# Swapping side chains on a minibinder against a STAS/SEC14 domain protein

The target is a STAS/SEC14 domain-containing protein from an Ignavibacteriales bacterium, possibly just one domain of it.

Target sequence: MTKEIKVSESGKYIIVRVNEDMTRALAESLGLEVMHLGNRKDINKYLYDLRNSRNKESINANYIFANQDLKRLEPNLSNTIAMLTSPNDKSHDFIETVLRNAGYNVRLFVVEEEAIAWLEEASNIL

Starting minibinder, 94 residues: MTKYIVFVSTEINYPGLESSLKPIILEVSSDKELKKEIKKIMKESIKNLPDAKLLSISSRKAPGENPWIGYDLYLIDSKGREIVIKIFVEEIKQ

In silico complex, binder last:
Amino acid sequence: MTKEIKVSESGKYIIVRVNEDMTRALAESLGLEVMHLGNRKDINKYLYDLRNSRNKESINANYIFANQDLKRLEPNLSNTIAMLTSPNDKSHDFIETVLRNAGYNVRLFVVEEEAIAWLEEASNIL
Amino acid sequence: MTKYIVFVSTEINYPGLESSLKPIILEVSSDKELKKEIKKIMKESIKNLPDAKLLSISSRKAPGENPWIGYDLYLIDSKGREIVIKIFVEEIKQ
């Protein structure tokens, strides 16, 4: 499978597992699909598992994505997004920086348990 | 002549990013000239934080079809807040 999108067993966050390289077009189509599921399930926390996905785009392309493409989707800035990457993979560093600069609550992690803990720390929903 | 795009980001109390990110276009004739321009950008970025002391500079590389070089400038201000200036440099290919 090249990608998988599902609600976690706890129901507190959405898991997006990507097993193909990330491109600008893929990031936009995933964003649409994931936003739709989050809205339907009233979930605003996301785990992007990118351990098998390198960012293929130039830093300029990532800048354009963050400031133009993603803006057209009108995503909720209160969403919390953990990006889980391989320890030796630097290809996602810039997109984290530019998304954070654009106002999104996003962080890179190399340890899955830390990513999940971060997503769940603000998850006391009553 | 070789063109480069440079992005500069300043992060205070990571992860709470509060900088604006705008591209800088450089056109240089050599690696020596590129390094000179990057050092100039570093100096200007530090000057914008007159209350901060530079502690270290590190670098990292992202190889592949669109390779880039990142520089991280680690600073601390007079209130003890940690500041990171991140500089990303990528060649613009025709």

The binder lays its strands across helices of the target. Binder residues I5, F7, L21, P23, W68 and F88 cover a largely hydrophobic patch that includes target I59, Y63, F94, T97 and V98. Around it, the backbones of binder S19 and L21 hydrogen-bond to target N101, and binder R60 forms a salt bridge with target D93. Binder N66 and E90 hydrogen-bond to the backbone of target K56 and I59, respectively.

All structures and binding changes here are computed, and none has been checked by experiment. Each design is built on and compared with the reference, the best design so far. Swaps always name binder residues.

## T2V

T2V leaves predicted binding about the same. Neither threonine nor valine makes steady contact with the target from this spot on strand 1, so trading a hydroxyl for a methyl has little to act on. The starting design remains the reference.

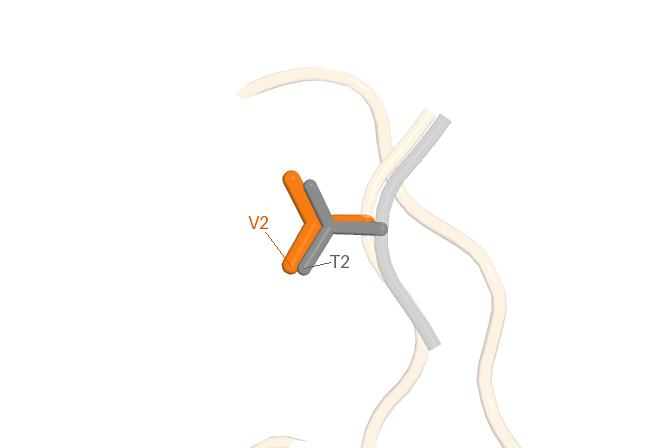
T2V, with no target residue near enough to draw; close-ups show the old side chain in gray, the new in orange and target residues in blue. Each close-up shows one of several predicted models, with close polar atoms joined by dashes; the description keeps to bonds found in a majority of the models.

## S19L

The S19L design ranks level with the reference. On strand 2, serine's backbone hydrogen-bonds to target N101, whereas leucine makes no lasting contact. Binder L21 also loses its backbone bond to target Y63, and P23 its packing there. These contacts seem dispensable in this setting, but the swap offers no advantage and is dropped.

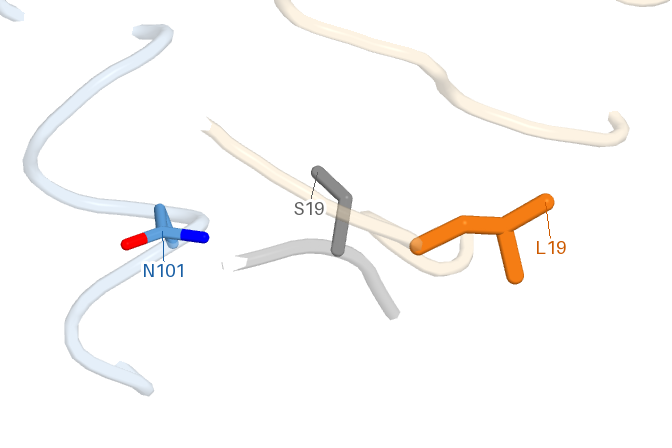
S19L beside target N101.

## F7L

F7L is predicted to diminish binding. From strand 1, phenylalanine packs against target I59, N60, Y63 and F94, while leucine reaches only I59 and F94. Binder F88 picks up target I59, but I5 loses it, and backbone bonds from S19 and L21 disappear. The broad ring probably fills this partly aromatic patch better, and F7 stays.

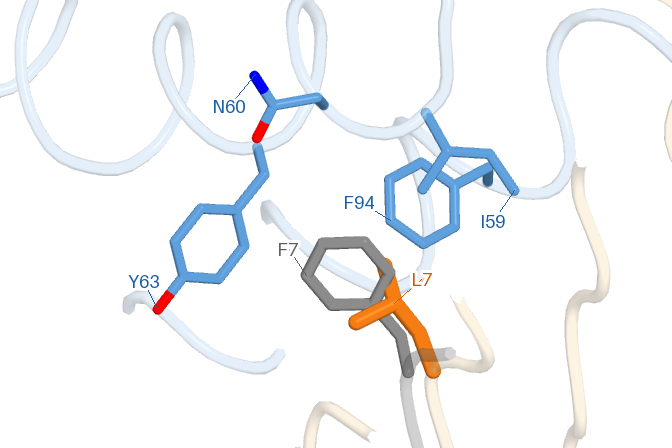
F7L with target I59, N60, Y63 and F94.

## Y14E and K22Q

Together, Y14E and K22Q bring no clear change in predicted binding. Loop position 14 has no steady target contact as either residue. On strand 2, K22 only grazes target Y63, and glutamine loses that touch. Binder I5 also comes away from target I59. Both sites look peripheral, and neither swap is kept.

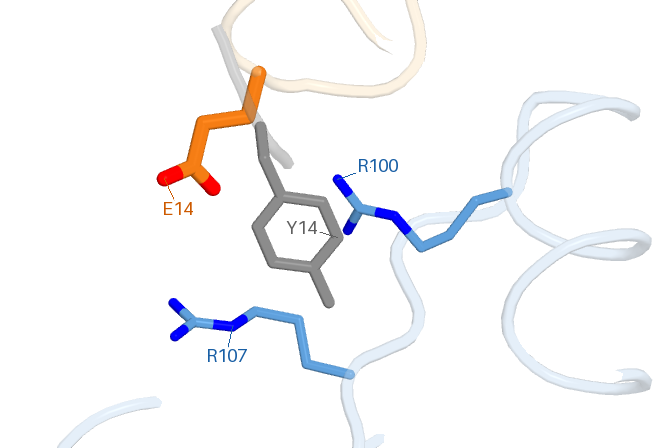
Y14E with target R100 and R107, the old binder overlaid on the new pose.

## I5T

I5T gives a predicted gain. Isoleucine on strand 1 packs against target I59 and N60, yet the smaller, more polar threonine makes no steady contact. Binder L21 loses its backbone bond to target Y63 as well. The contacts do not explain the improvement, though they caution against equating more contact with a better design. This becomes the reference.

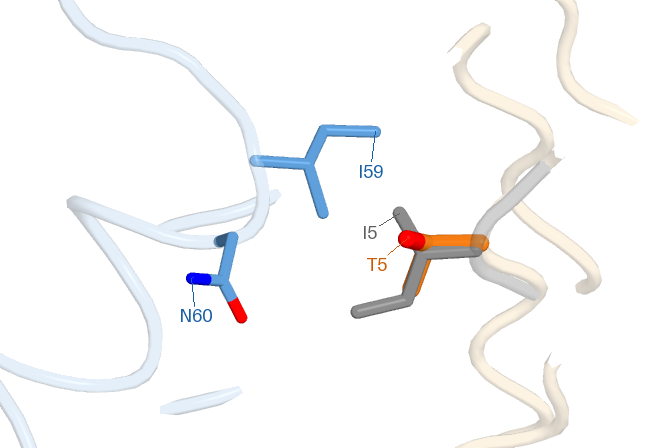
I5T near target I59 and N60.

## S20Y

With S20Y, the design ranks worse. Serine on strand 2 just brushes target N101, and tyrosine packs on both N101 and A102. The ring may carry a cost in crowding or in shielding polar groups from water, but the contacts alone show no reason for the loss. S20 is retained.

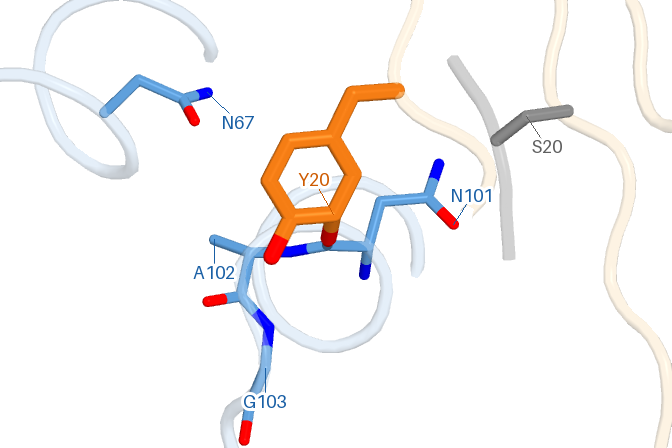
S20Y with target N67, N101, A102 and G103.

## A62V and N66H

Combining A62V and N66H is predicted to boost binding greatly. On strand 3, alanine hardly reaches target K90, whereas valine packs against K90 and S91. In the nearby loop, histidine keeps asparagine's packing on target E57 and S58 but gives up its hydrogen bond to the K56 backbone. Binder W68 shifts from target K90 and D93 toward S91.

Valine's extra methyl groups plausibly fill a gap, and the histidine ring may sit well against the target's loop. Neither swap is tested alone, so the credit is shared. Both enter the reference.

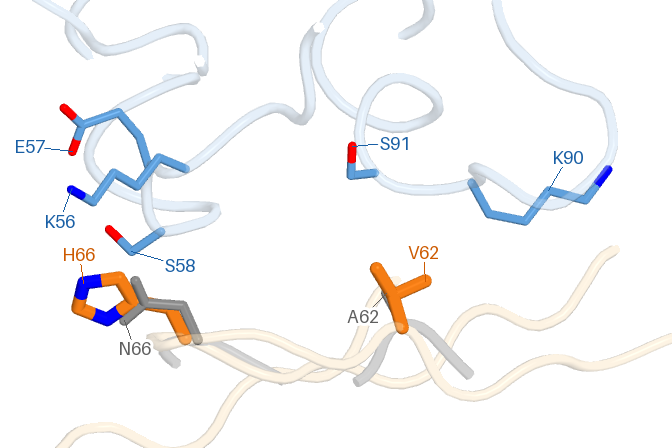
N66H and A62V with target K56, E57, S58, K90 and S91.

## H66R

A predicted loss follows H66R. Histidine lies against target E57 and S58, while arginine holds only S58. A positive side chain might seem a natural partner for E57, but no salt bridge forms. A compact residue appears to fit here better than a long, flexible one, and H66 stays.

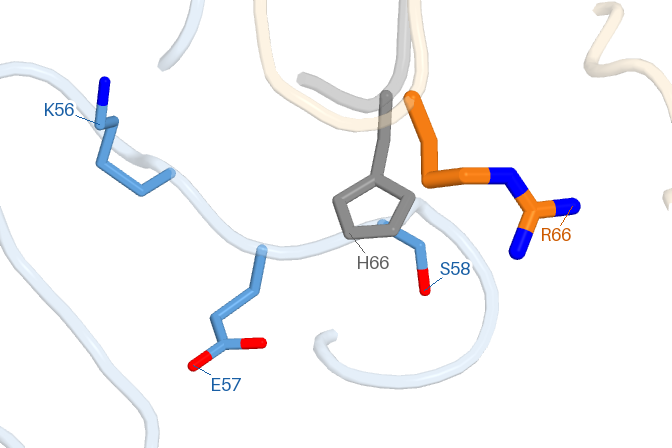
H66R with target K56, E57 and S58.

## N13Y

The N13Y design ranks better. Asparagine on strand 1 has no stable target contact, but tyrosine hydrogen-bonds to target R100 and packs on L126. Binder L17 now packs on those same residues and S19 on target N101, although G16 loses its backbone bond to R100. With a greasy ring and a polar tip, tyrosine seems well matched to this mixed surface. It joins the reference.

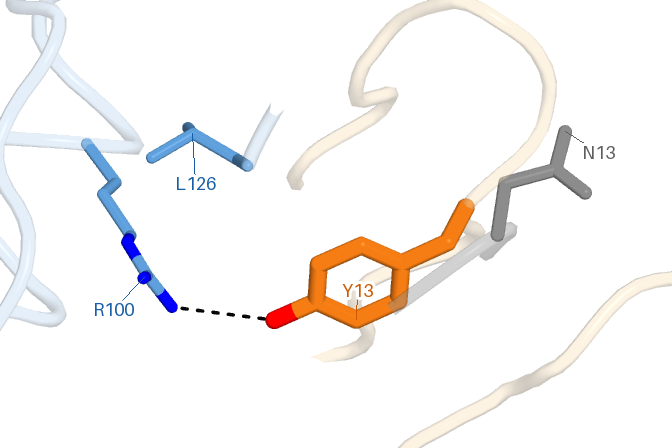
N13Y with target R100 and L126.

## P15K

P15K has little effect on predicted binding. The loop proline barely meets target I125, and lysine finds no steady partner. That faint contact appears to contribute little, and the reference is unchanged.

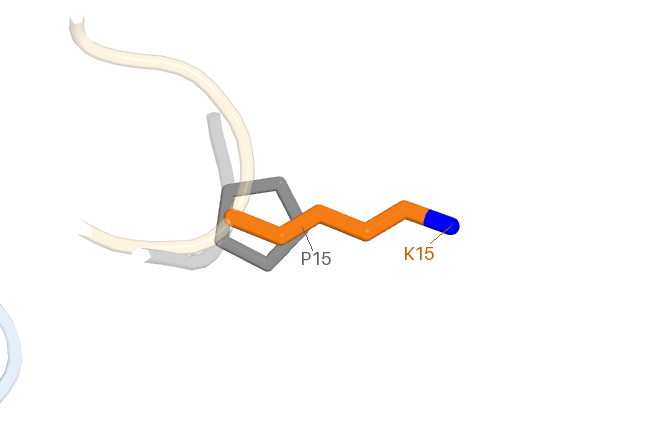
P15K, with no target residue close enough to be drawn.

## S19D

S19D is predicted to diminish binding. In the current reference, serine packs on target N101 and hydrogen-bonds to it through backbone and side chain. Aspartate does none of this. Binder L21 regains its backbone bond to target Y63, but Y13 loses target R100 and L126, and L17 loses L126. Since leucine earlier gave up the N101 contact harmlessly, the new charge or the disturbance around Y13 is the likelier cause. The swap is discarded.

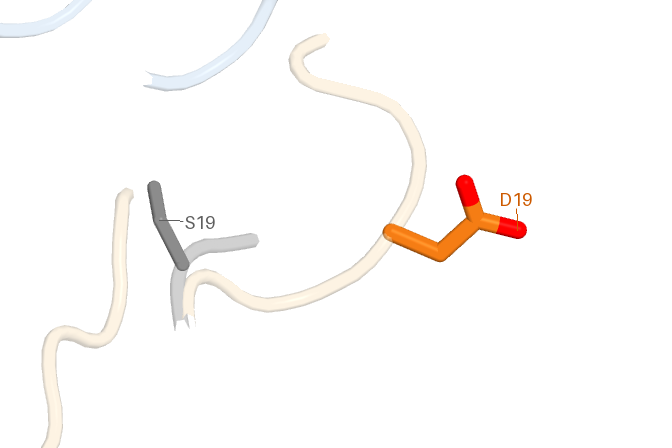
S19D, the old binder overlaid on the new pose, with no target residue near enough to draw.

## K86P

K86P brings a large predicted loss. On strand 5, lysine packs on and hydrogen-bonds to target T97, despite lying near the like charge of R100. Proline removes that charge but scarcely touches T97. Binder Y13 also loses target R100 and L126, and L17 loses R100. Proline lacks a backbone NH and fits poorly in strands, so the damage may extend to the sheet itself. K86 stays.

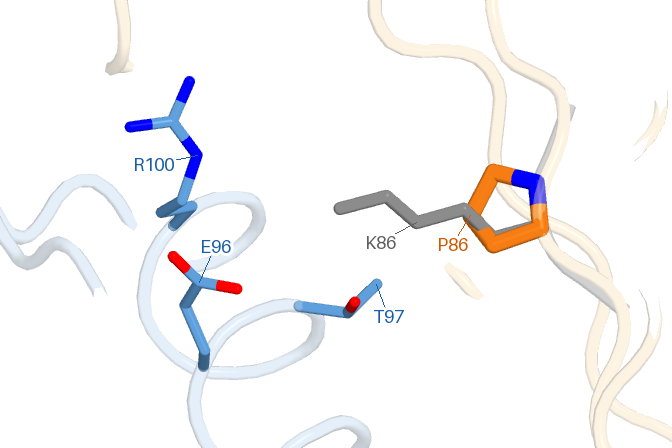
K86P with target E96, T97 and R100.

## S19T

S19T ranks about the same as the reference. Threonine still packs on target N101 but loses serine's hydrogen bonds to it, and the Y13 contacts survive. This supports the idea that those bonds are optional, with uncharged replacements tolerated so far. Serine is kept.

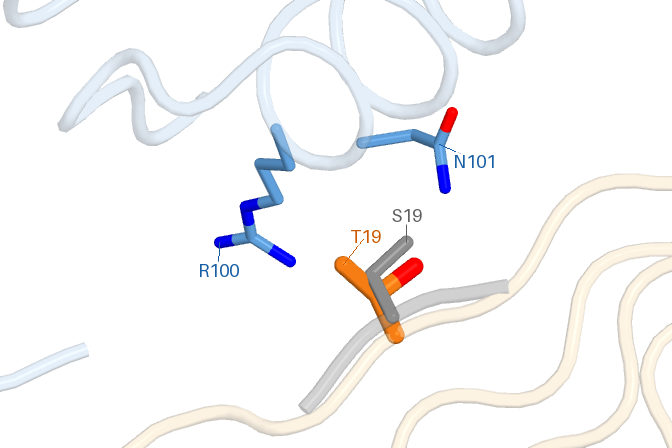
S19T beside target R100 and N101.

## E11Q and E65F

The design carrying E11Q and E65F ranks far worse. On strand 1, glutamate forms a salt bridge with target R100, whereas neutral glutamine only skims T97 and R100. At loop position 65, a light touch on target K56 becomes phenylalanine packing on D21 and K56. Binder Y13 and L17 lose target L126, and S19 loses its backbone bond to N101.

The broken salt bridge is a plausible cause, but so is a hydrophobic ring set between charged residues. This design cannot separate them, and both swaps are dropped.

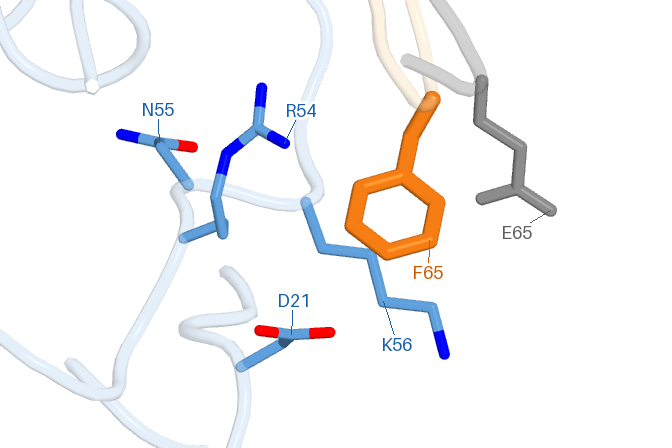
E65F with target D21, R54, N55 and K56.

## P15A

For P15A, the prediction is a loss. Alanine gives up proline's faint touch on target I125, but so did lysine, without penalty. What differs is that binder Y13 now loses target R100 and L126, and L17 loses L126, while L21 regains its backbone bond to target Y63. The loop may settle differently, though the contacts do not show why only alanine would cause that. P15 remains.

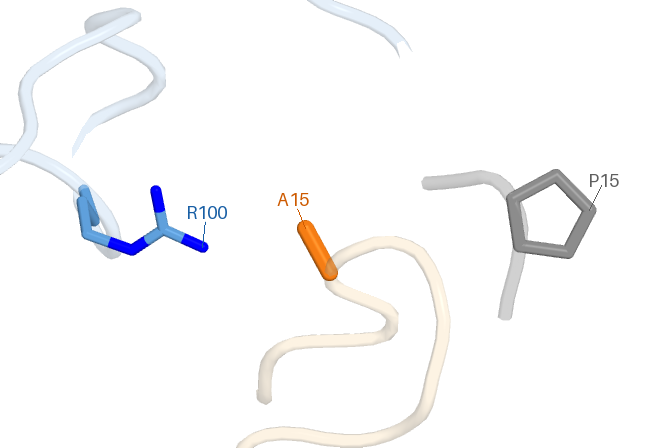
P15A with target R100, the old binder overlaid on the new pose.

## L21Y

L21Y is predicted to diminish binding sharply. From strand 2, leucine nestles against target Y63, V98 and N101. Tyrosine, though larger, only grazes Y63 and N101. Binder F7 trades target I59 for V98, P23 picks up target Y63, and Y13 loses R100 and L126. The ring probably cannot fit leucine's space and forces its neighbors to rearrange. The swap is rejected.

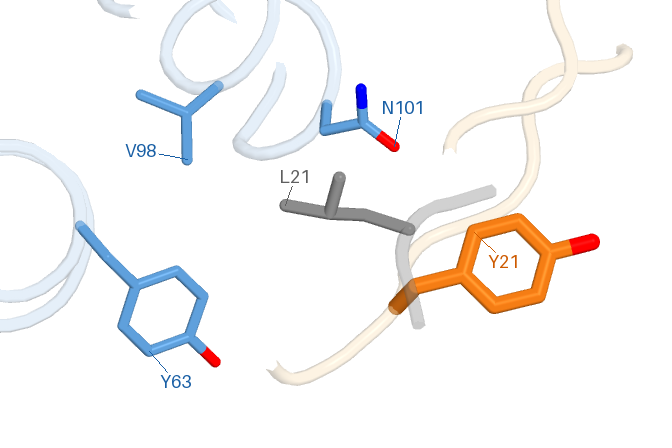
L21Y with target Y63, V98 and N101.

## L21V

L21V ranks worse than the reference. The shorter valine packs only on target N101, falling short of Y63 and V98. Binder Y13 and L17 lose target L126, and K86 stops packing on T97. With both a larger and a smaller residue faring worse, the site seems to select for leucine's size and shape. L21 stays.

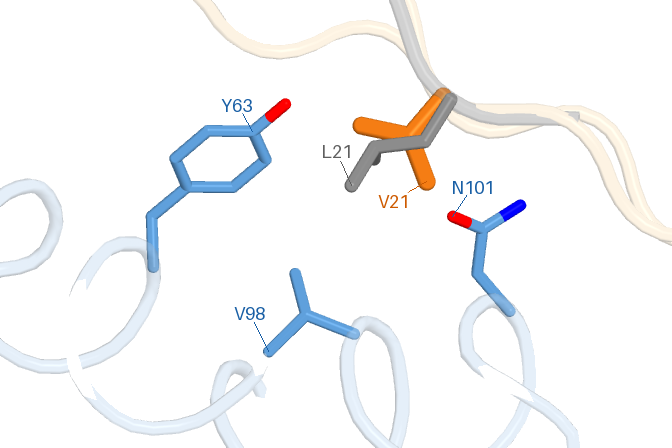
L21V with target Y63, V98 and N101.

## P63Y

Predicted binding holds steady with P63Y. This binder loop position hydrogen-bonds to target R54 through its backbone, which either residue can do. Binder R60 adds packing on target D93, without evident benefit. The reference keeps proline.

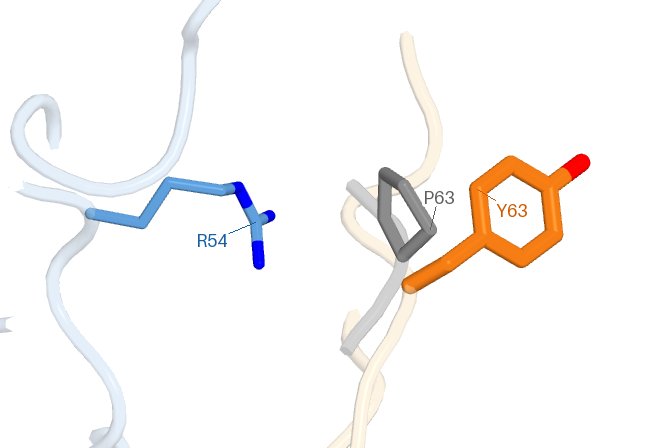
P63Y beside target R54.

## The resulting design

The best design carries I5T, N13Y, A62V and N66H. It ranks far better than the start, and its interface is predicted with confidence.

Final sequence: MTKYTVFVSTEIYYPGLESSLKPIILEVSSDKELKKEIKKIMKESIKNLPDAKLLSISSRKVPGEHPWIGYDLYLIDSKGREIVIKIFVEEIKQ

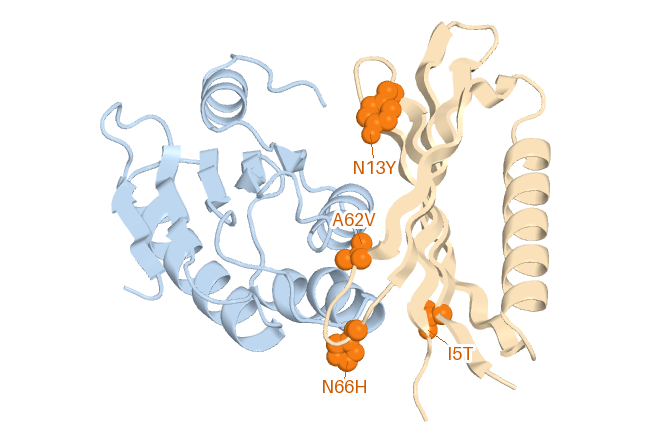
The final complex, with the target in pale blue, the binder in pale orange and side chains that differ from the start as orange spheres.

## What this target wants from a binder

The predictions favor a closely fitted hydrophobic center: an aromatic F7 against target I59, Y63 and F94, and a mid-sized L21 against target Y63, V98 and N101. Binder W68, F88, R60 and E90 also line the interface, though none is varied here. Position 5 does better with threonine than isoleucine.

Around target R100 and L126, the predictions favor Y13, with its ring and hydroxyl, supported by L17. Every later design that loses Y13's packing on L126 ranks worse, although that may be a symptom rather than the cause. Binder E11 supplies a negative partner for R100, and K86 a hydrogen bond to target T97.

At the other edge, the favored pair is a small, branched V62 against target K90 and S91 with a compact H66 against target E57 and S58. The swaps tried at binder positions 2, 14, 22 and 63 make little predicted difference.

The predictions argue against shrinking F7, resizing L21, placing proline in strand 5 at position 86, or combining E11Q with E65F. They also disfavor alanine at 15, aspartate at 19, tyrosine at 20 and arginine at 66.